# Tuning a helical minibinder against a single-stranded DNA-binding protein

The starting design is a 93-residue minibinder that lays its second and third helices across the strands of a single-stranded DNA-binding protein from Oxalobacteraceae.

Target: MSAPADNKNKALISGRIDAIRSYSTQGGERYETRVIQPAADQYSSPSAVAITSKKRIGGKGEDINVLVTVAGFKDSWTDKSSGEVQQTARNTLYAVE

Starting design: SNLSPAERAELAALKAEYVRQAEAKLREVDATLVDDSYSEAQRREIRMRANGLFDRAQAIEEADTLEVLRTAFYVFEMAYDEYEYYLQQRRNQ

Here is the predicted structure of the unmutated complex.
Amino acid sequence: MSAPADNKNKALISGRIDAIRSYSTQGGERYETRVIQPAADQYSSPSAVAITSKKRIGGKGEDINVLVTVAGFKDSWTDKSSGEVQQTARNTLYAVE
Amino acid sequence: SNLSPAERAELAALKAEYVRQAEAKLREVDATLVDDSYSEAQRREIRMRANGLFDRAQAIEEADTLEVLRTAFYVFEMAYDEYEYYLQQRRNQ
Repeated sequence: MSAPADNKNKALISGRIDAIRSYSTQGGERYETRVIQPAADQYSSPSAVAITSKKRIGGKGEDINVLVTVAGFKDSWTDKSSGEVQQTARNTLYAVE
Repeated sequence: SNLSPAERAELAALKAEYVRQAEAKLREVDATLVDDSYSEAQRREIRMRANGLFDRAQAIEEADTLEVLRTAFYVFEMAYDEYEYYLQQRRNQ
């Protein structure tokens, strides 16, 4: 990482592109790129993340390194059968472009 | 922070512009929140996304450097476009 001015809520995503889809919004085209991150060792599982961007990040099968901003919002609801409030977060990764 | 007076003025001016733009979009979000044409499940999703947009707008207001401000606005714009895309897909169903 060079001399960045602000690194809060940023991460470097490394892995291989497994899938890409595109869709059109009123703000322009968007790409959702699924990246498979190999397991760190033989005792862990590979992981997958999706990165949203305005520009195509690469092609299927390509190894990449992409800086992202980690964003998200709260997700909560009341389970009708139990009456309990359930809570989670929905995380989104936006490419720093 | 240790911003000079000129840098503080630049931050305040850019922030005011970004807040103005975000508030214009949030007025459209408010109108959608009262639209009874959506199903109960859709209204839950719309409300959740709207709350996220309001949180992102708050981050714009709270930014204390130009770089944090620019990032906060970028995230708001990306999230708003995804919100509108969700509405567009629902409308086409």

Helix 2 faces the target's Gly72 to Ser76 stretch and Arg90. Helix 3 runs over target Tyr94 toward Arg30 and Tyr23. All structures and binding verdicts here come from computation, not measurement. Each round mutates the working design, the best binder so far, and is compared with it.

## Contacts along both helices

Round 1. When R44Q+E67F is introduced, the predicted complex is weaker. Binder Arg44 normally forms a salt bridge with target Asp75 and hydrogen-bonds to the Ser76 backbone, while binder Glu67 only grazes target Asp6. Neutral glutamine cannot keep that bridge, making it the likelier culprit, but the variant has no reliable placement to check.

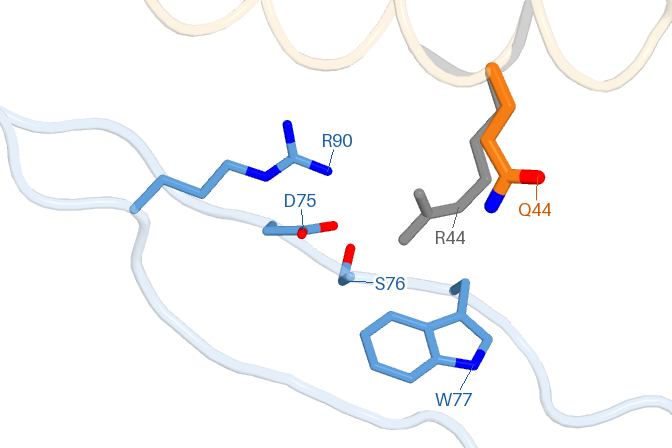
R44Q overlaid on the earlier pose near target Asp75, Ser76 and Arg90, with the old side chain gray, the new one orange and target residues blue. Dashes in these pictures mark polar contacts in a single prediction; the text counts only contacts that most of the models share.

Round 2. R56E+D81P is expected to weaken the complex greatly. Binder Arg56 donates a hydrogen bond to the target's Gly72 backbone, and binder Asp81 pairs with target Arg30. Glutamate is no donor, and proline removes a charge and probably distorts helix 3. The variant's position is uncertain, and either mutation could be responsible.

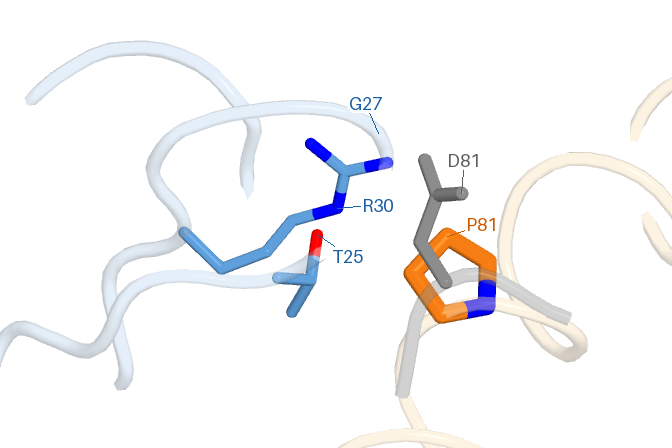
D81P beside target Thr25, Gly27 and Arg30.

Round 3. With M78L+E82A, predicted binding is diminished, and no trustworthy pose emerges. Binder Met78 nestles among target Arg30, Thr52, Ser53, Lys54 and Tyr94, and binder Glu82 hydrogen-bonds to that tyrosine. Branched leucine may fit less well than flexible methionine, and alanine cannot supply the bond.

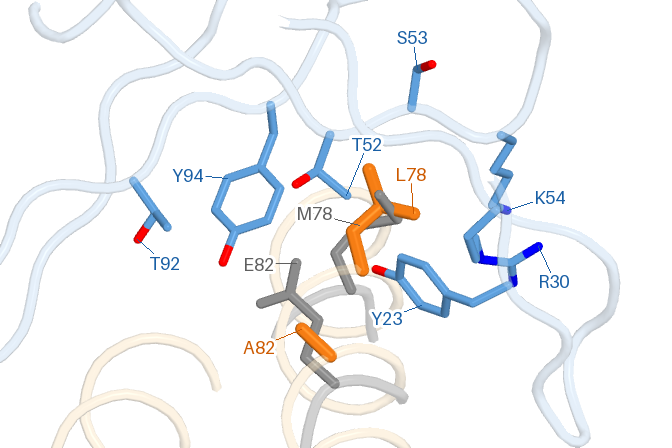
M78L+E82A among target Tyr23, Arg30, Thr52, Lys54 and Tyr94.

Round 4. The V75S+E84V variant is predicted to lose affinity. Binder Val75 rests against target Thr69 and Tyr94, whereas binder Glu84 just brushes target Gln26. A small, polar serine plausibly covers that patch poorly, though the paired mutations and an unsettled pose leave this unproven.

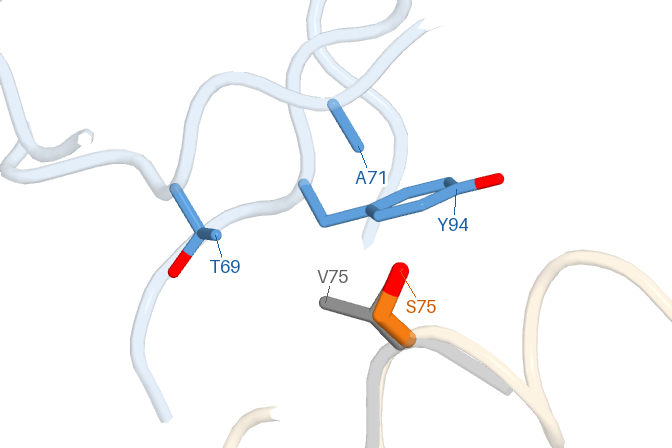
V75S beside target Thr69, Ala71 and Tyr94.

## Helix 2 beside target Gly72

Round 5. R56K appears favorable to predicted binding. Lysine keeps arginine's hydrogen bond to the target's Gly72 backbone, and neighboring binder Asp55 gains a salt bridge with target Lys74, although binder Tyr85 leaves target Thr25. The slimmer donor may let helix 2 sit more comfortably. R56K enters the working design.

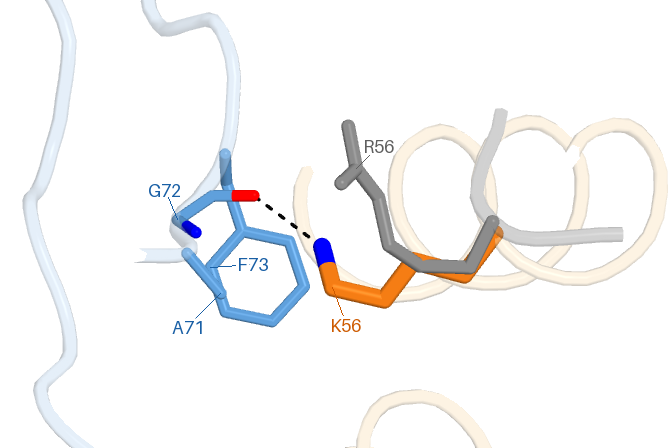
R56K beside target Ala71, Gly72 and Phe73.

Round 6. When K56Q goes in, the modelled complex is weaker. Glutamine makes no lasting target contact, so the bond to Gly72 disappears, as does the bridge from binder Asp55. Small packing gains on helix 3 do not compensate. Glutamine can donate hydrogen bonds, but it may lack the reach or charge needed here.

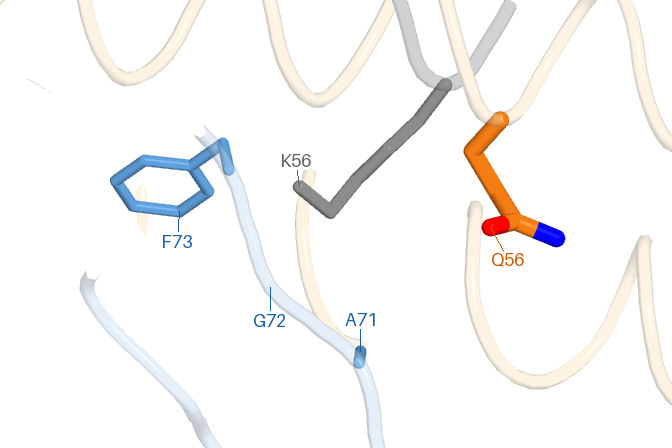
K56Q beside target Ala71, Gly72 and Phe73.

Round 7. D55P+K56H is expected to weaken the complex. Histidine merely skims target Ala71 and Gly72, and proline gives up the bridge to target Lys74. Binder Glu45 also loses target Arg90, and binder Met48 slips off target Phe73 and Asp75. That spreading loss would fit a proline disturbing helix 2, although histidine may contribute. Lys56 stays.

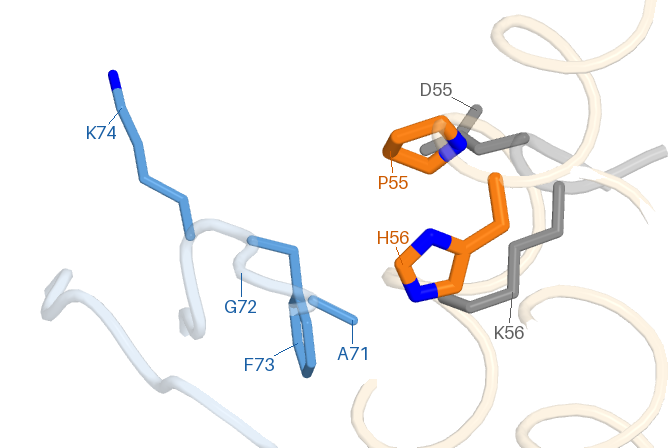
D55P+K56H near target Ala71, Gly72, Phe73 and Lys74.

## The margins and helix 3

Round 8. With F54R+Y86L, predicted binding is enhanced. Neither binder position steadily touches the target before or after. A salt bridge does appear between binder Glu77 and target Lys54, but the contacts do not reveal how either mutation produces it. Both are carried forward.

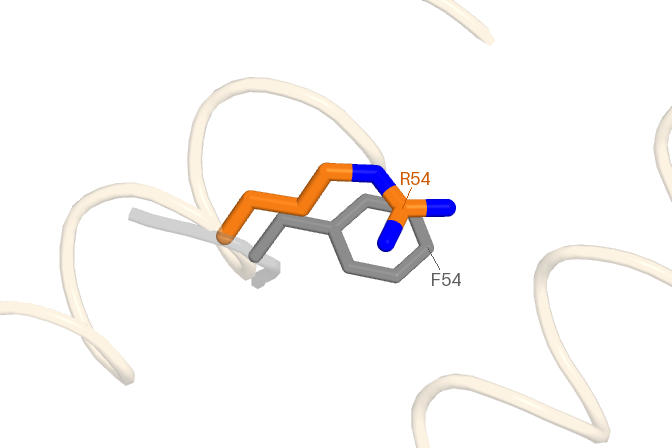
F54R, with no target residue close enough to draw.

Round 9. The D55E+D81W variant is predicted to lose much of its affinity, and it cannot be placed dependably. Glutamate keeps the charge that binder Asp55 offers target Lys74, but with a longer reach. Tryptophan replaces binder Asp81's salt bridge to target Arg30 with a bulky neutral ring. Both large losses so far involve Asp81, which is suggestive, though it is never changed alone.

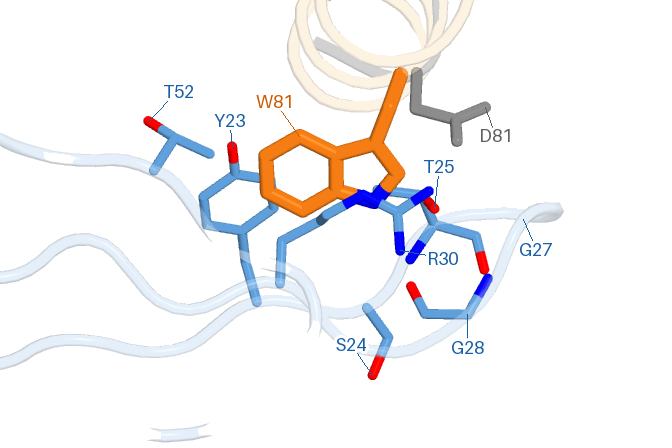
D81W overlaid on the earlier pose near target Tyr23, Thr25 and Arg30.

Round 10. T65S+V68D seems inconsequential for predicted binding. Binder position 65 lies in a loop, clear of the target with either side chain. Position 68 trades valine's packing against target Asp6 for a salt bridge with target Lys8. A new charge pair at this edge brings no evident net gain, and the working design is unchanged.

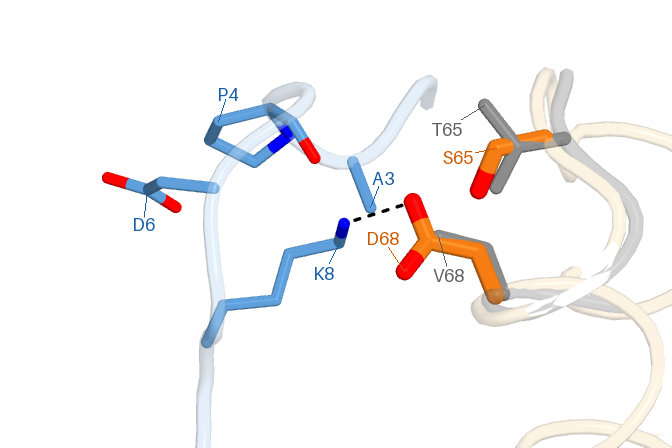
T65S+V68D, with target Ala3, Pro4, Asp6 and Lys8.

Round 11. When Y74E is introduced, the computed complex is weaker. Binder Tyr74 lies against target Lys54, Tyr94 and Ala95, hydrogen-bonding to the Ala95 backbone and to Glu97. Glutamate swaps all that for a salt bridge with Lys54, and binder Glu82 also loses its bond to target Tyr94. The site apparently values a broad ring tipped with a hydroxyl more than a complementary charge.

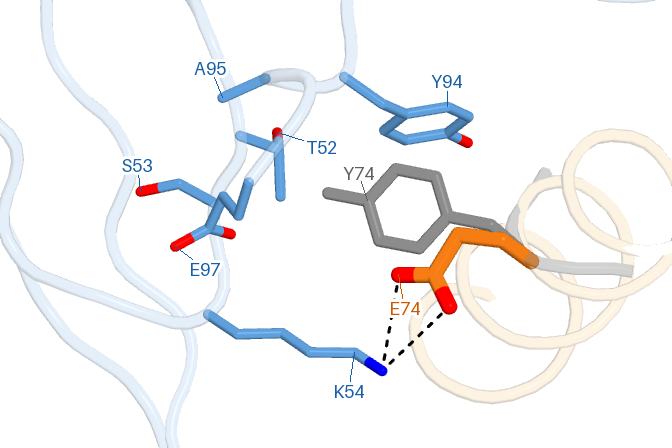
Y74E among target Lys54, Tyr94, Ala95 and Glu97.

## Around the target's aromatic residues

Round 12. E45L+Y85F is expected to weaken the complex sharply. Phenylalanine still meets target Tyr23 as tyrosine does, but leucine forfeits binder Glu45's salt bridge with target Arg90. Binder Met48 also loses Arg90, and binder Asp55 loses target Lys74. The damage clusters on helix 2, pointing toward E45L without clearing Y85F.

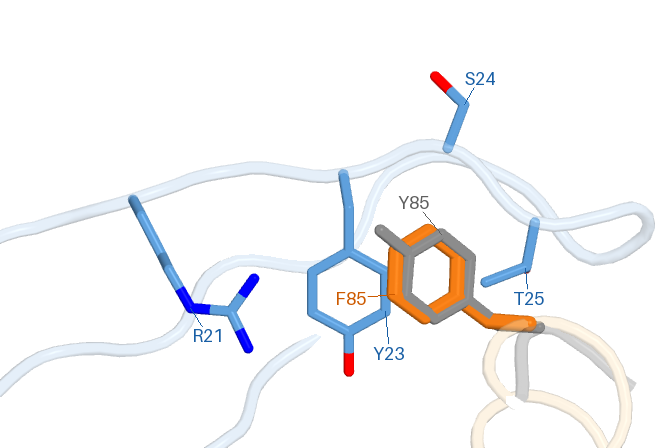
Y85F beside target Arg21, Tyr23, Ser24 and Thr25.

Round 13. With R49Y+K56Y, predicted binding is greatly diminished. Binder Tyr49 relieves a like-charge approach to target Arg90 and settles against target Phe73, while binder Tyr56 keeps the bond to target Gly72. Those contacts look reasonable, and minor shifts on helix 3 do not explain so large a drop. Added bulk or lost positive charge might matter.

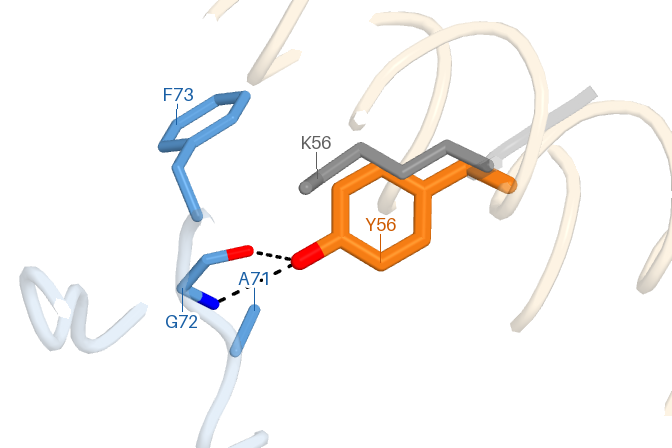
K56Y beside target Ala71, Gly72 and Phe73.

Round 14. The T65S variant is predicted to keep about the working design's affinity. Serine, like threonine, makes no steady target contact, and the shifts near target Asp6 and Arg90 have little apparent effect. This suggests V68D is also roughly neutral in round 10. Thr65 stays.

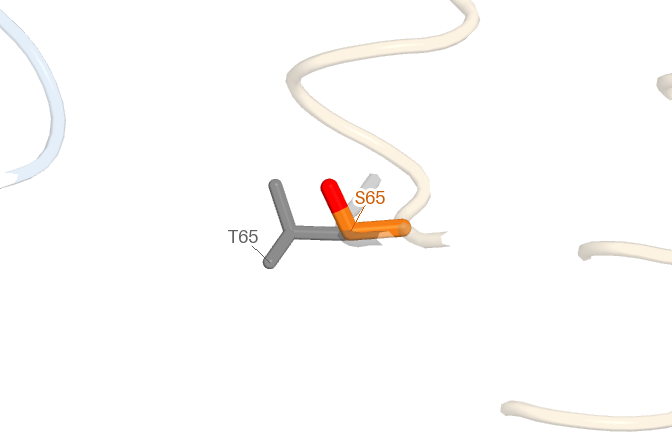
T65S, with no target residue near enough to show.

Round 15. Y74V+E77S looks strongly unfavorable to predicted binding. Valine lacks binder Tyr74's reach and its hydrogen bonds to target Ala95 and Glu97, and serine cannot maintain binder Glu77's salt bridge with target Lys54. No convincing pose remains. The result agrees with round 11 on tyrosine's value, but each mutation's share is unknown.

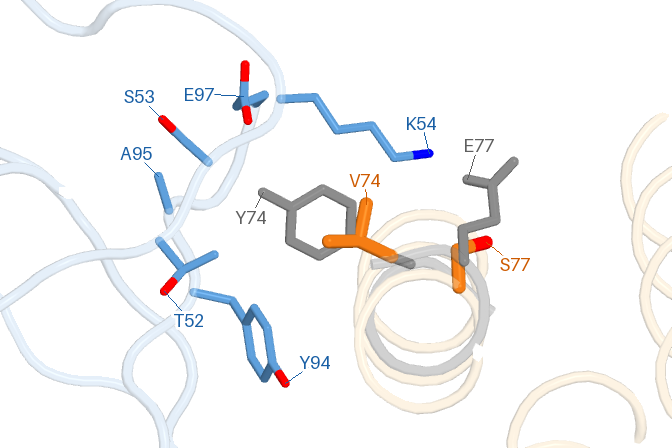
Y74V+E77S near target Lys54, Tyr94, Ala95 and Glu97.

Round 16. When L33E+M48A is introduced, the predicted complex is tighter. Binder position 33 is in a loop and stays off the target. Ala48 retains methionine's contacts with target Phe73 and Asp75 but no longer reaches Arg90. Binder Glu82 gains a hydrogen bond to target Thr52, while the bridge from binder Asp55 to target Lys74 lapses, so that bridge appears dispensable. A smaller side chain may let the helix settle closer, though neither mutation is tested alone. Both join the working design.

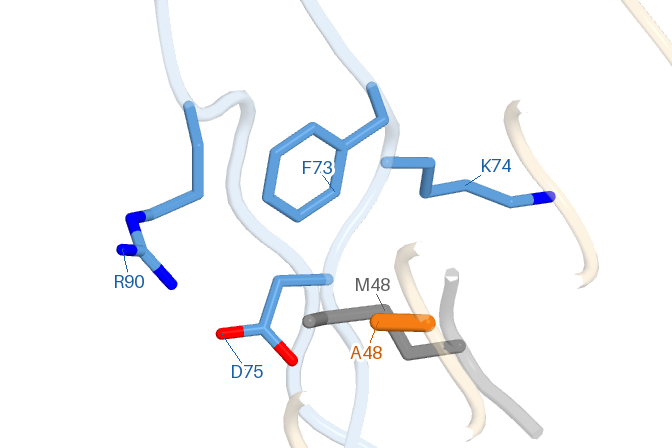
M48A beside target Phe73, Lys74, Asp75 and Arg90.

Round 17. Y85T is expected to weaken the complex substantially. Binder Tyr85 leans on target Tyr23, whereas threonine only grazes target Thr25. Other helix 3 contacts, to target Ala95, Thr52 and Gln26, also go, and new packing of binder Thr71 against target Thr69 does not make up for them. The ring probably steadies this end of the helix, so Tyr85 stays.

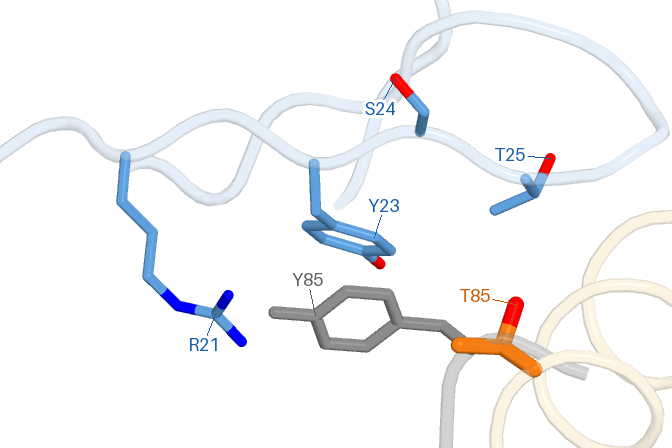
Y85T beside target Arg21, Tyr23, Ser24 and Thr25.

## What this target wants

The best design comes from round 16 and carries L33E+M48A+F54R+R56K+Y86L. It has a confidently modelled interface and is predicted to bind far better than the start.

Final design: SNLSPAERAELAALKAEYVRQAEAKLREVDATEVDDSYSEAQRREIRARANGLRDKAQAIEEADTLEVLRTAFYVFEMAYDEYEYLLQQRRNQ

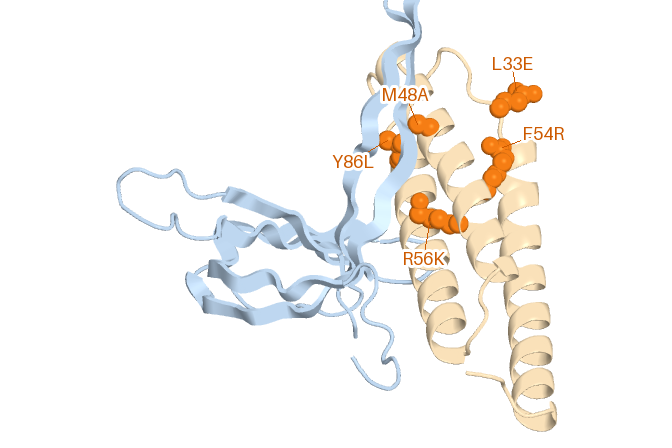
The final complex, with the target pale blue, the binder pale orange and side chains that differ from the start as orange spheres.

On helix 3, the predictions favor tyrosine at binder position 74, reaching target Ala95 and Glu97, and an aromatic ring at 85 against target Tyr23. Single mutations support both. Paired mutations suggest keeping binder Val75, Met78 and Glu82 around target Tyr94, and the acidic Glu77 and Asp81 opposite target Lys54 and Arg30.

On helix 2, they favor lysine at binder position 56, bonding to the target's Gly72 backbone. Less directly, they support binder Arg44 opposite target Asp75 and binder Glu45 opposite target Arg90. Alanine is enough at 48, at least alongside L33E, and peripheral positions 65 and 68 tolerate the changes tried.

The predictions argue against putting proline in the contact helices, shrinking the interface tyrosines, neutralizing those charged pairs or placing bulky rings at both 49 and 56. A new salt bridge alone is no promise of tighter predicted binding, especially when it replaces a well-seated aromatic side chain.